Engineer: The target is an AMIN-like domain-containing protein from Corynebacterium, possibly just one domain of it. Its site consists of beta strands and nearby loops.

The target sequence is: MIPIGMIVGNYDDYDQVTINFAGTNTPEWTAEYIDNPTQQGSGRPIKYDGDHALNLYIKNVAMPFEVGRDDPNLSPVPGIGSAVSEVRSGGTFEGQAQFVIGLKDSKHPYKVHTEQNPTRLIIDVQH

The starting design, a 68-residue minibinder, is: QLPNIAIAISFKTPEFEEALPALFQAEAGEVDRVAEELSKGLSEDERQLLKGIAIHVKRAKEEQERRQ

How do they meet?

Analyst: All structures and binding effects here are predicted by a model, not measured in a laboratory. The binder's first strand and flanking loops pair with the target backbone: binder N4, A6, A8 and S10 hydrogen-bond to target N10, V8, M6 and I4, respectively. The binder's third helix lies alongside, placing L49 against target I4 and N20, and I53 and H56 against target I7.

Engineer: Call the best design so far the parent, and compare each mutant with it. What does A6P+A8G+I53M do?

Analyst: It ranks worse. Binder P6 touches target P78 and I80 but loses the backbone hydrogen bond to target V8, and binder N4 loses its own to target N10. Binder G8 and M53 keep the old contacts. Proline has no amide hydrogen to donate, so disrupted strand pairing is a likely cause.

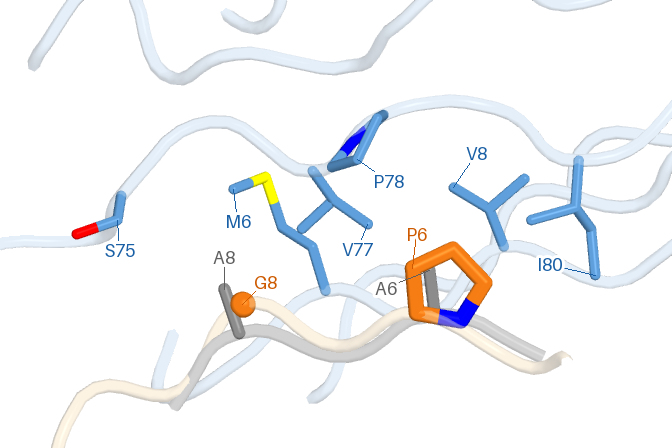
A6P and A8G near target M6, V8, P78 and I80, with old side chains gray, new ones orange and target residues blue. The close-ups each come from a single predicted structure, whose polar contacts are dashed; the description keeps to bonds found in a majority of the models.

Engineer: What about P3N+R59K?

Analyst: Computed binding goes up, making this the parent. Binder position 3 still only grazes target I80. Binder K59, like the arginine, rests on target Y11 and hydrogen-bonds to Y14, though it no longer packs against Y14. Elsewhere, binder I5 gains contact with target I7, and binder H56 bonds to target R120. A subtle repositioning may explain the gain, but neither change is isolated.

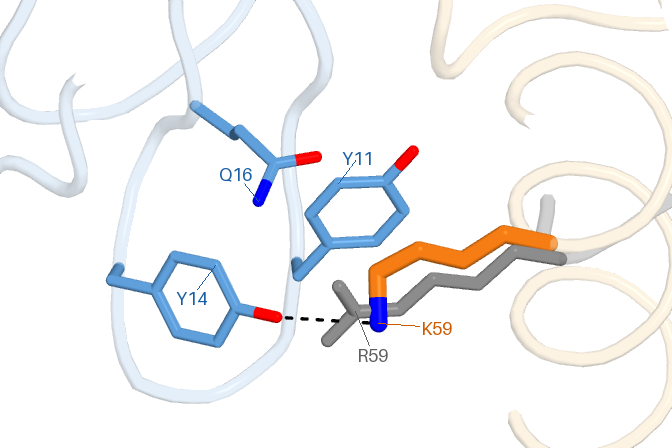
R59K beside target Y11, Y14 and Q16.

Engineer: How does N4H+K59Y fare?

Analyst: The modelled interaction gets much weaker. Binder H4 adds a hydrogen bond to the backbone of target N10, but binder Y59 gives up lysine's contacts with target Y11 and Y14. Binder I5, D45 and Q48 also lose contacts. A rigid ring may fit poorly where flexible lysine reaches.

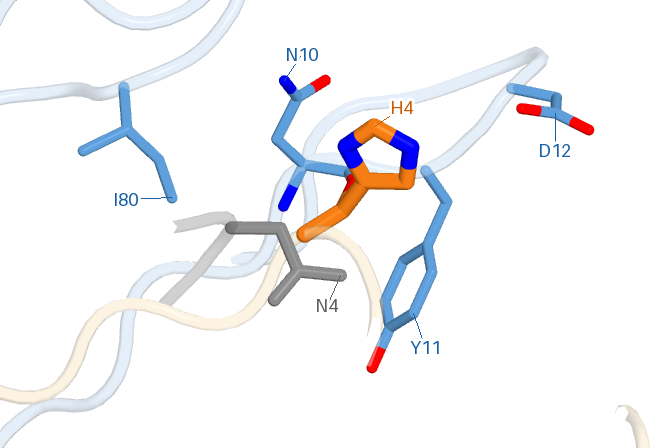
N4H near target N10, Y11 and D12.

Engineer: And A6R+G52R+I55L?

Analyst: That mutant ranks far worse. It cannot be placed reliably on the target, so its contacts are unknown. In the parent, binder A6 meets target V8 and I80, binder I55 leans on target R120, and binder G52 sits close to target I7, N20, P118 and R120. Arginines replacing such small residues could crowd the interface.

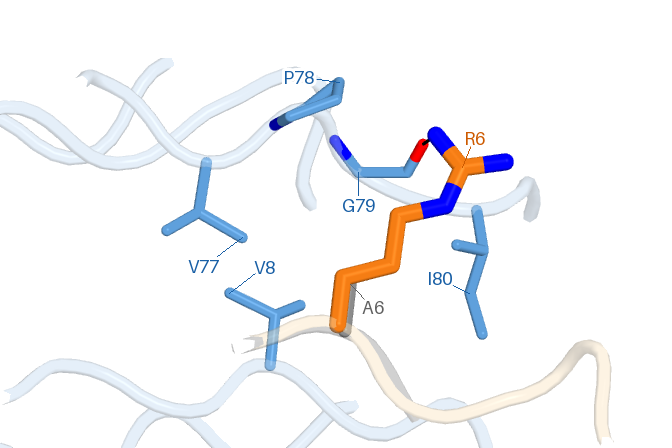
A6R with target V8, P78 and I80.

Engineer: What happens with P21A+K51L?

Analyst: It ranks better and becomes the parent. Binder position 21, in the first helix, has no lasting target contact either way. Binder K51 hydrogen-bonds to target N117 and lies against N117 and P118, whereas leucine merely brushes P118. The contacts don't explain the gain, though alanine generally suits a helix better than proline.

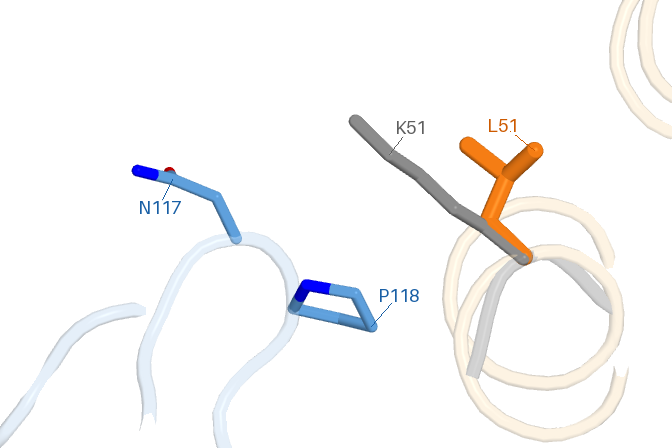
K51L beside target N117 and P118.

Engineer: What comes of H56A+Q64E?

Analyst: Computed binding is about the same, and the parent stays. Binder A56 still touches target I7 but lacks histidine's contact with target T18 and its hydrogen bonds to target Q16 and R120. Binder position 64 remains off the interface. Binder Q48 and L51 settle against target P118, perhaps compensating, so the histidine's bonds appear dispensable here.

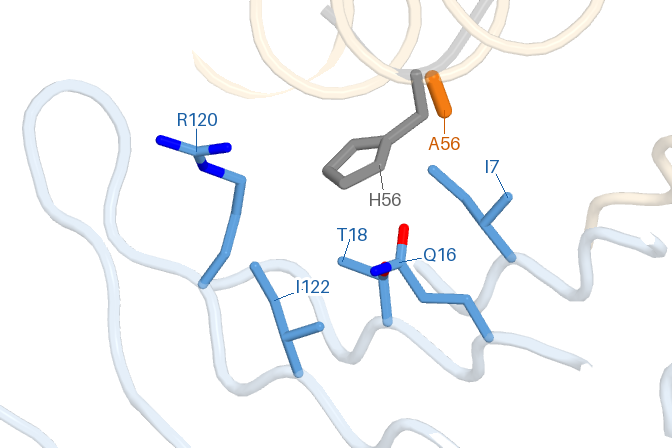
H56A among target I7, Q16, T18 and R120.

Engineer: How about N4F+H56T?

Analyst: Computed binding goes down sharply. Binder F4 keeps the backbone bond to target N10, T56 retains only the contact with target I7, and binder I5 comes away from that same residue. Alanine at binder position 56 sheds the same hydrogen bonds without a net penalty, so I suspect the phenylalanine, or threonine's poor fit in a helix.

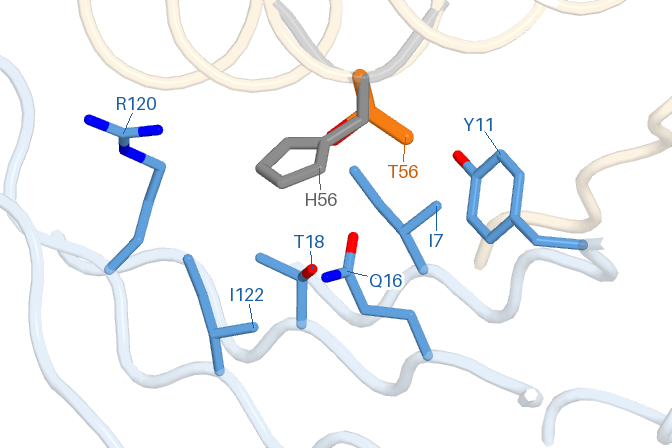
H56T near target I7, Q16, T18 and R120.

Engineer: Where does I7S+H56R land?

Analyst: It ranks much worse, with no dependable bound arrangement to inspect. In the parent, binder I7 and H56 both cover target I7. Serine removes hydrophobic surface from the strand, and arginine could bring positive charge near target R120. Either might be responsible.

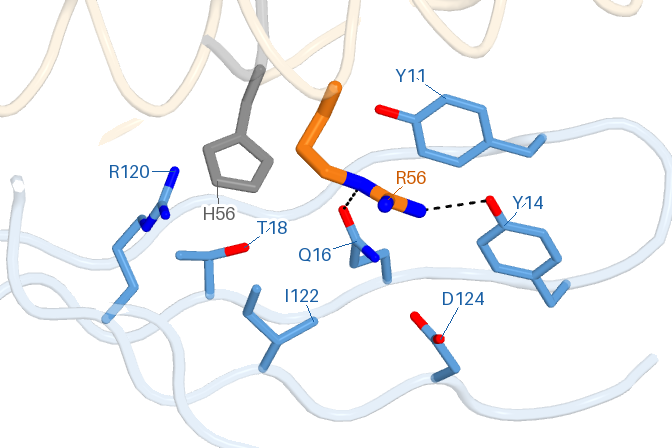
H56R with target Q16, T18, R120 and D124.

Engineer: What does I5F+L49E+I55L give?

Analyst: A weaker modelled interaction. Binder F5 still meets target I7, and binder L55, like the isoleucine, only skims the target. Binder E49 keeps target I4 but loses N20, while hydrogen bonds from binder Q48 to target G23 and binder H56 to target Q16 disappear. A charge beside the hydrophobic target I4 may be costly, though the changes can't be separated.

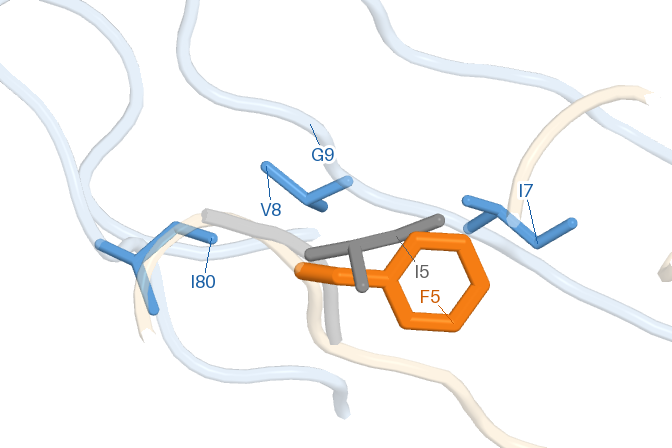
I5F beside target I7, V8, G9 and I80.

Engineer: And S10F+S43M?

Analyst: The ranking is essentially unchanged, so neither is kept. Binder F10 preserves the backbone pairing with target I4, loses serine's additional hydrogen bond there, and reaches target D70, D71 and P72. Binder loop position 43 stays out of contact. The added packing may simply offset the lost bond.

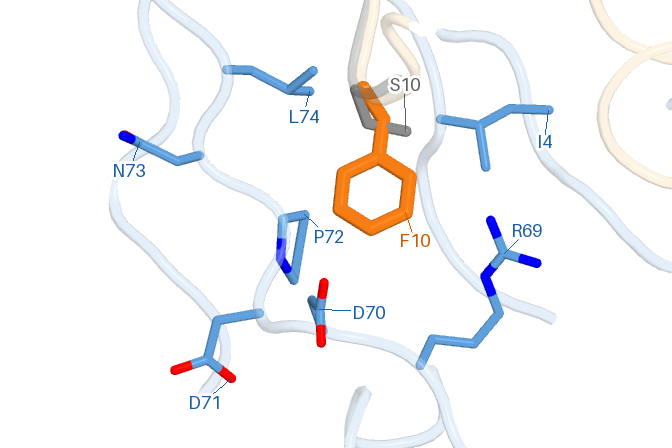
S10F near target I4, D70, D71 and P72.

Engineer: What is the effect of I5Q+A6L?

Analyst: Computed binding goes far down. Binder Q5 no longer holds against target I7. Binder L6 touches target I80 but loses the backbone bond to target V8, and binder H56 lets go of target R120. This strand seems to prefer a hydrophobic residue followed by a small one.

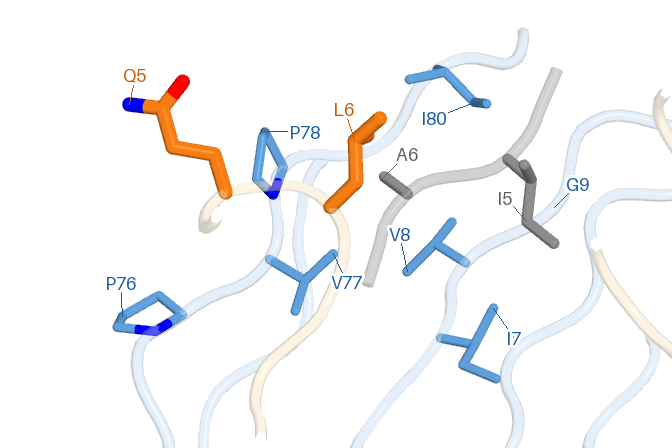
A6L and I5Q with target I7, V8 and I80.

Engineer: How does N4H+I5V+D45V compare?

Analyst: It ranks far worse than the parent. Binder H4 maintains the backbone bond to target N10, but the shorter V5 scarcely reaches target I7. Binder V45 keeps target A22 and adds I4, while binder H56 switches a hydrogen bond from target R120 to T18. Looser strand packing could contribute, although no change is isolated.

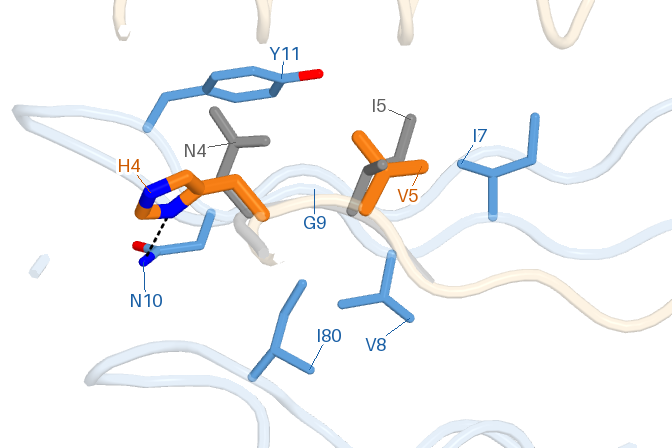
N4H and I5V near target I7, V8, N10 and Y11.

Engineer: What about L49M+H56F+R66H?

Analyst: The modelled interaction becomes far weaker. Binder M49 adds contacts with target G5 and I7, and binder F56 spreads onto target G9 and Y11. However, phenylalanine cannot form histidine's hydrogen bonds, binder H66 loses the salt bridge to target D12, and binder I5, D45 and Q48 lose contacts. The bulkier ring may shift the helix, so touching more residues need not mean fitting better.

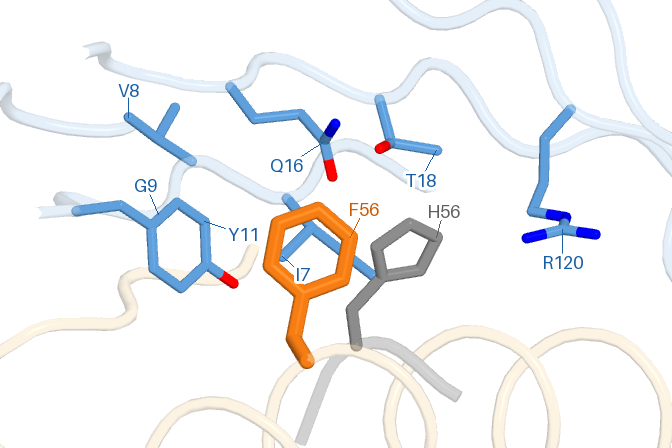
H56F among target I7, G9, Y11, Q16 and T18.

Engineer: And N4F+D45E+H56I?

Analyst: Computed binding goes down steeply. Binder F4 keeps its backbone bond, and binder E45 gains a salt bridge to target R69. Binder I56 lies against target I7 and T18 without the hydrogen bonds, and binder I5 loses target I7. This mutant shares F4 and a beta-branched residue at 56 with N4F+H56T, so either feature could be the cause.

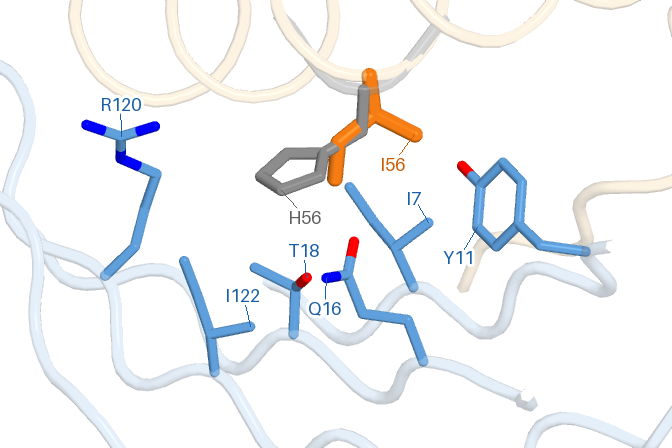
H56I beside target I7, Q16, T18 and R120.

Engineer: What happens with N4I+L51S?

Analyst: It ranks worse. Binder I4 retains the backbone bond to target N10, and binder S51 sits more closely on target P118 than leucine does. The contacts offer no clear reason. Asparagine adopts loop conformations that isoleucine resists, which might matter at binder position 4.

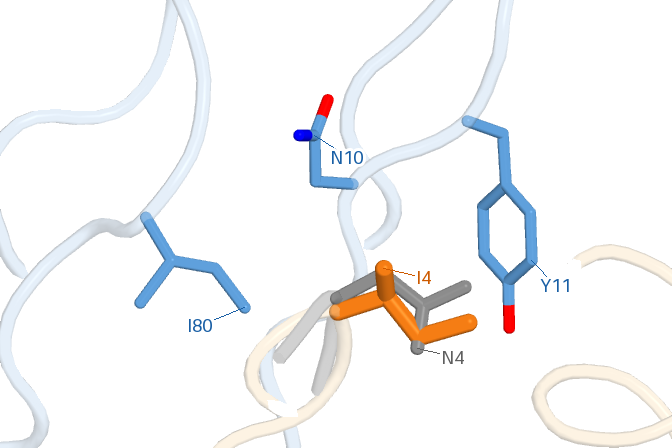
N4I near target N10, Y11 and I80.

Engineer: How does K12N+E17M+L38Y fare?

Analyst: The modelled interaction gets stronger, and this becomes the parent. The changes lie in a binder loop, the first helix and the second helix, respectively, and none makes a persistent target contact before or after. Any benefit is presumably indirect, perhaps through the binder's own fold.

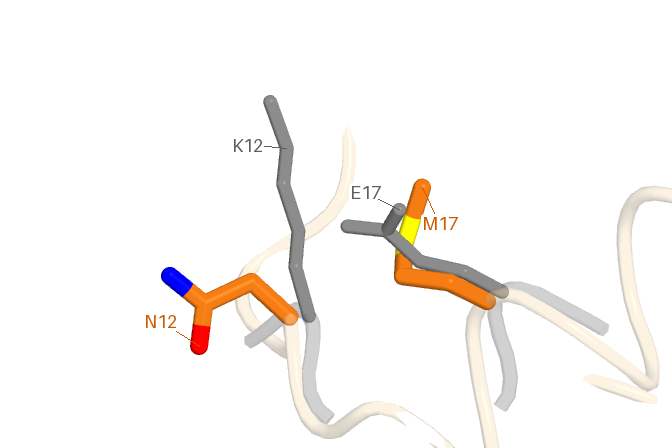
K12N and E17M, with no target residue near enough to be drawn.

Engineer: Which design is best overall?

Analyst: That one, which ranks far better than the start and has a confidently predicted interface. It carries P3N+K12N+E17M+P21A+L38Y+K51L+R59K.

Its sequence is: QLNNIAIAISFNTPEFMEALAALFQAEAGEVDRVAEEYSKGLSEDERQLLLGIAIHVKKAKEEQERRQ

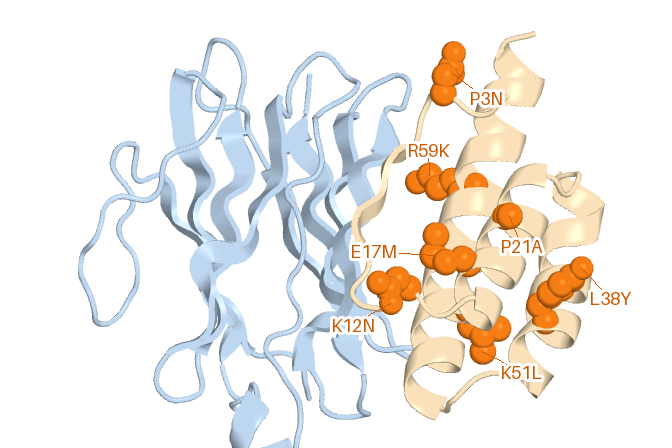
The whole final complex, with the target pale blue, the binder pale orange and side chains that differ from the start as orange spheres.

Engineer: So what does this target want from a binder?

Analyst: The predictions favor backbone pairing with target I4, M6, V8 and N10, backed by hydrophobic cover: binder I5 and I7 over target I7, and binder F11 and L49 over target I4. They also favor asparagine at binder position 4 and small alanine at 6. Every mutant replacing either ranks worse, though always with other changes present.

Along the third helix, the favored design has tiny G52 close to the target, L51 against target P118 and I55 against target R120. Binder H56 combines packing with hydrogen bonds to target Q16 and R120, although alanine appears tolerated. The long, flexible K59 reaches target Y11 and Y14. Complementary charges sit at both ends, with binder D45 meeting target R69, and binder R66 and R67 meeting target D12.

As far as combined changes can show, the predictions argue against proline or bulk at binder position 6, polar residues at 5 and 7, negative charge at 49, arginine at 52, larger or beta-branched residues at 56, and tyrosine at 59. They favor preserving the paired strand and its hydrophobic cover, while leaving room for gains away from the interface.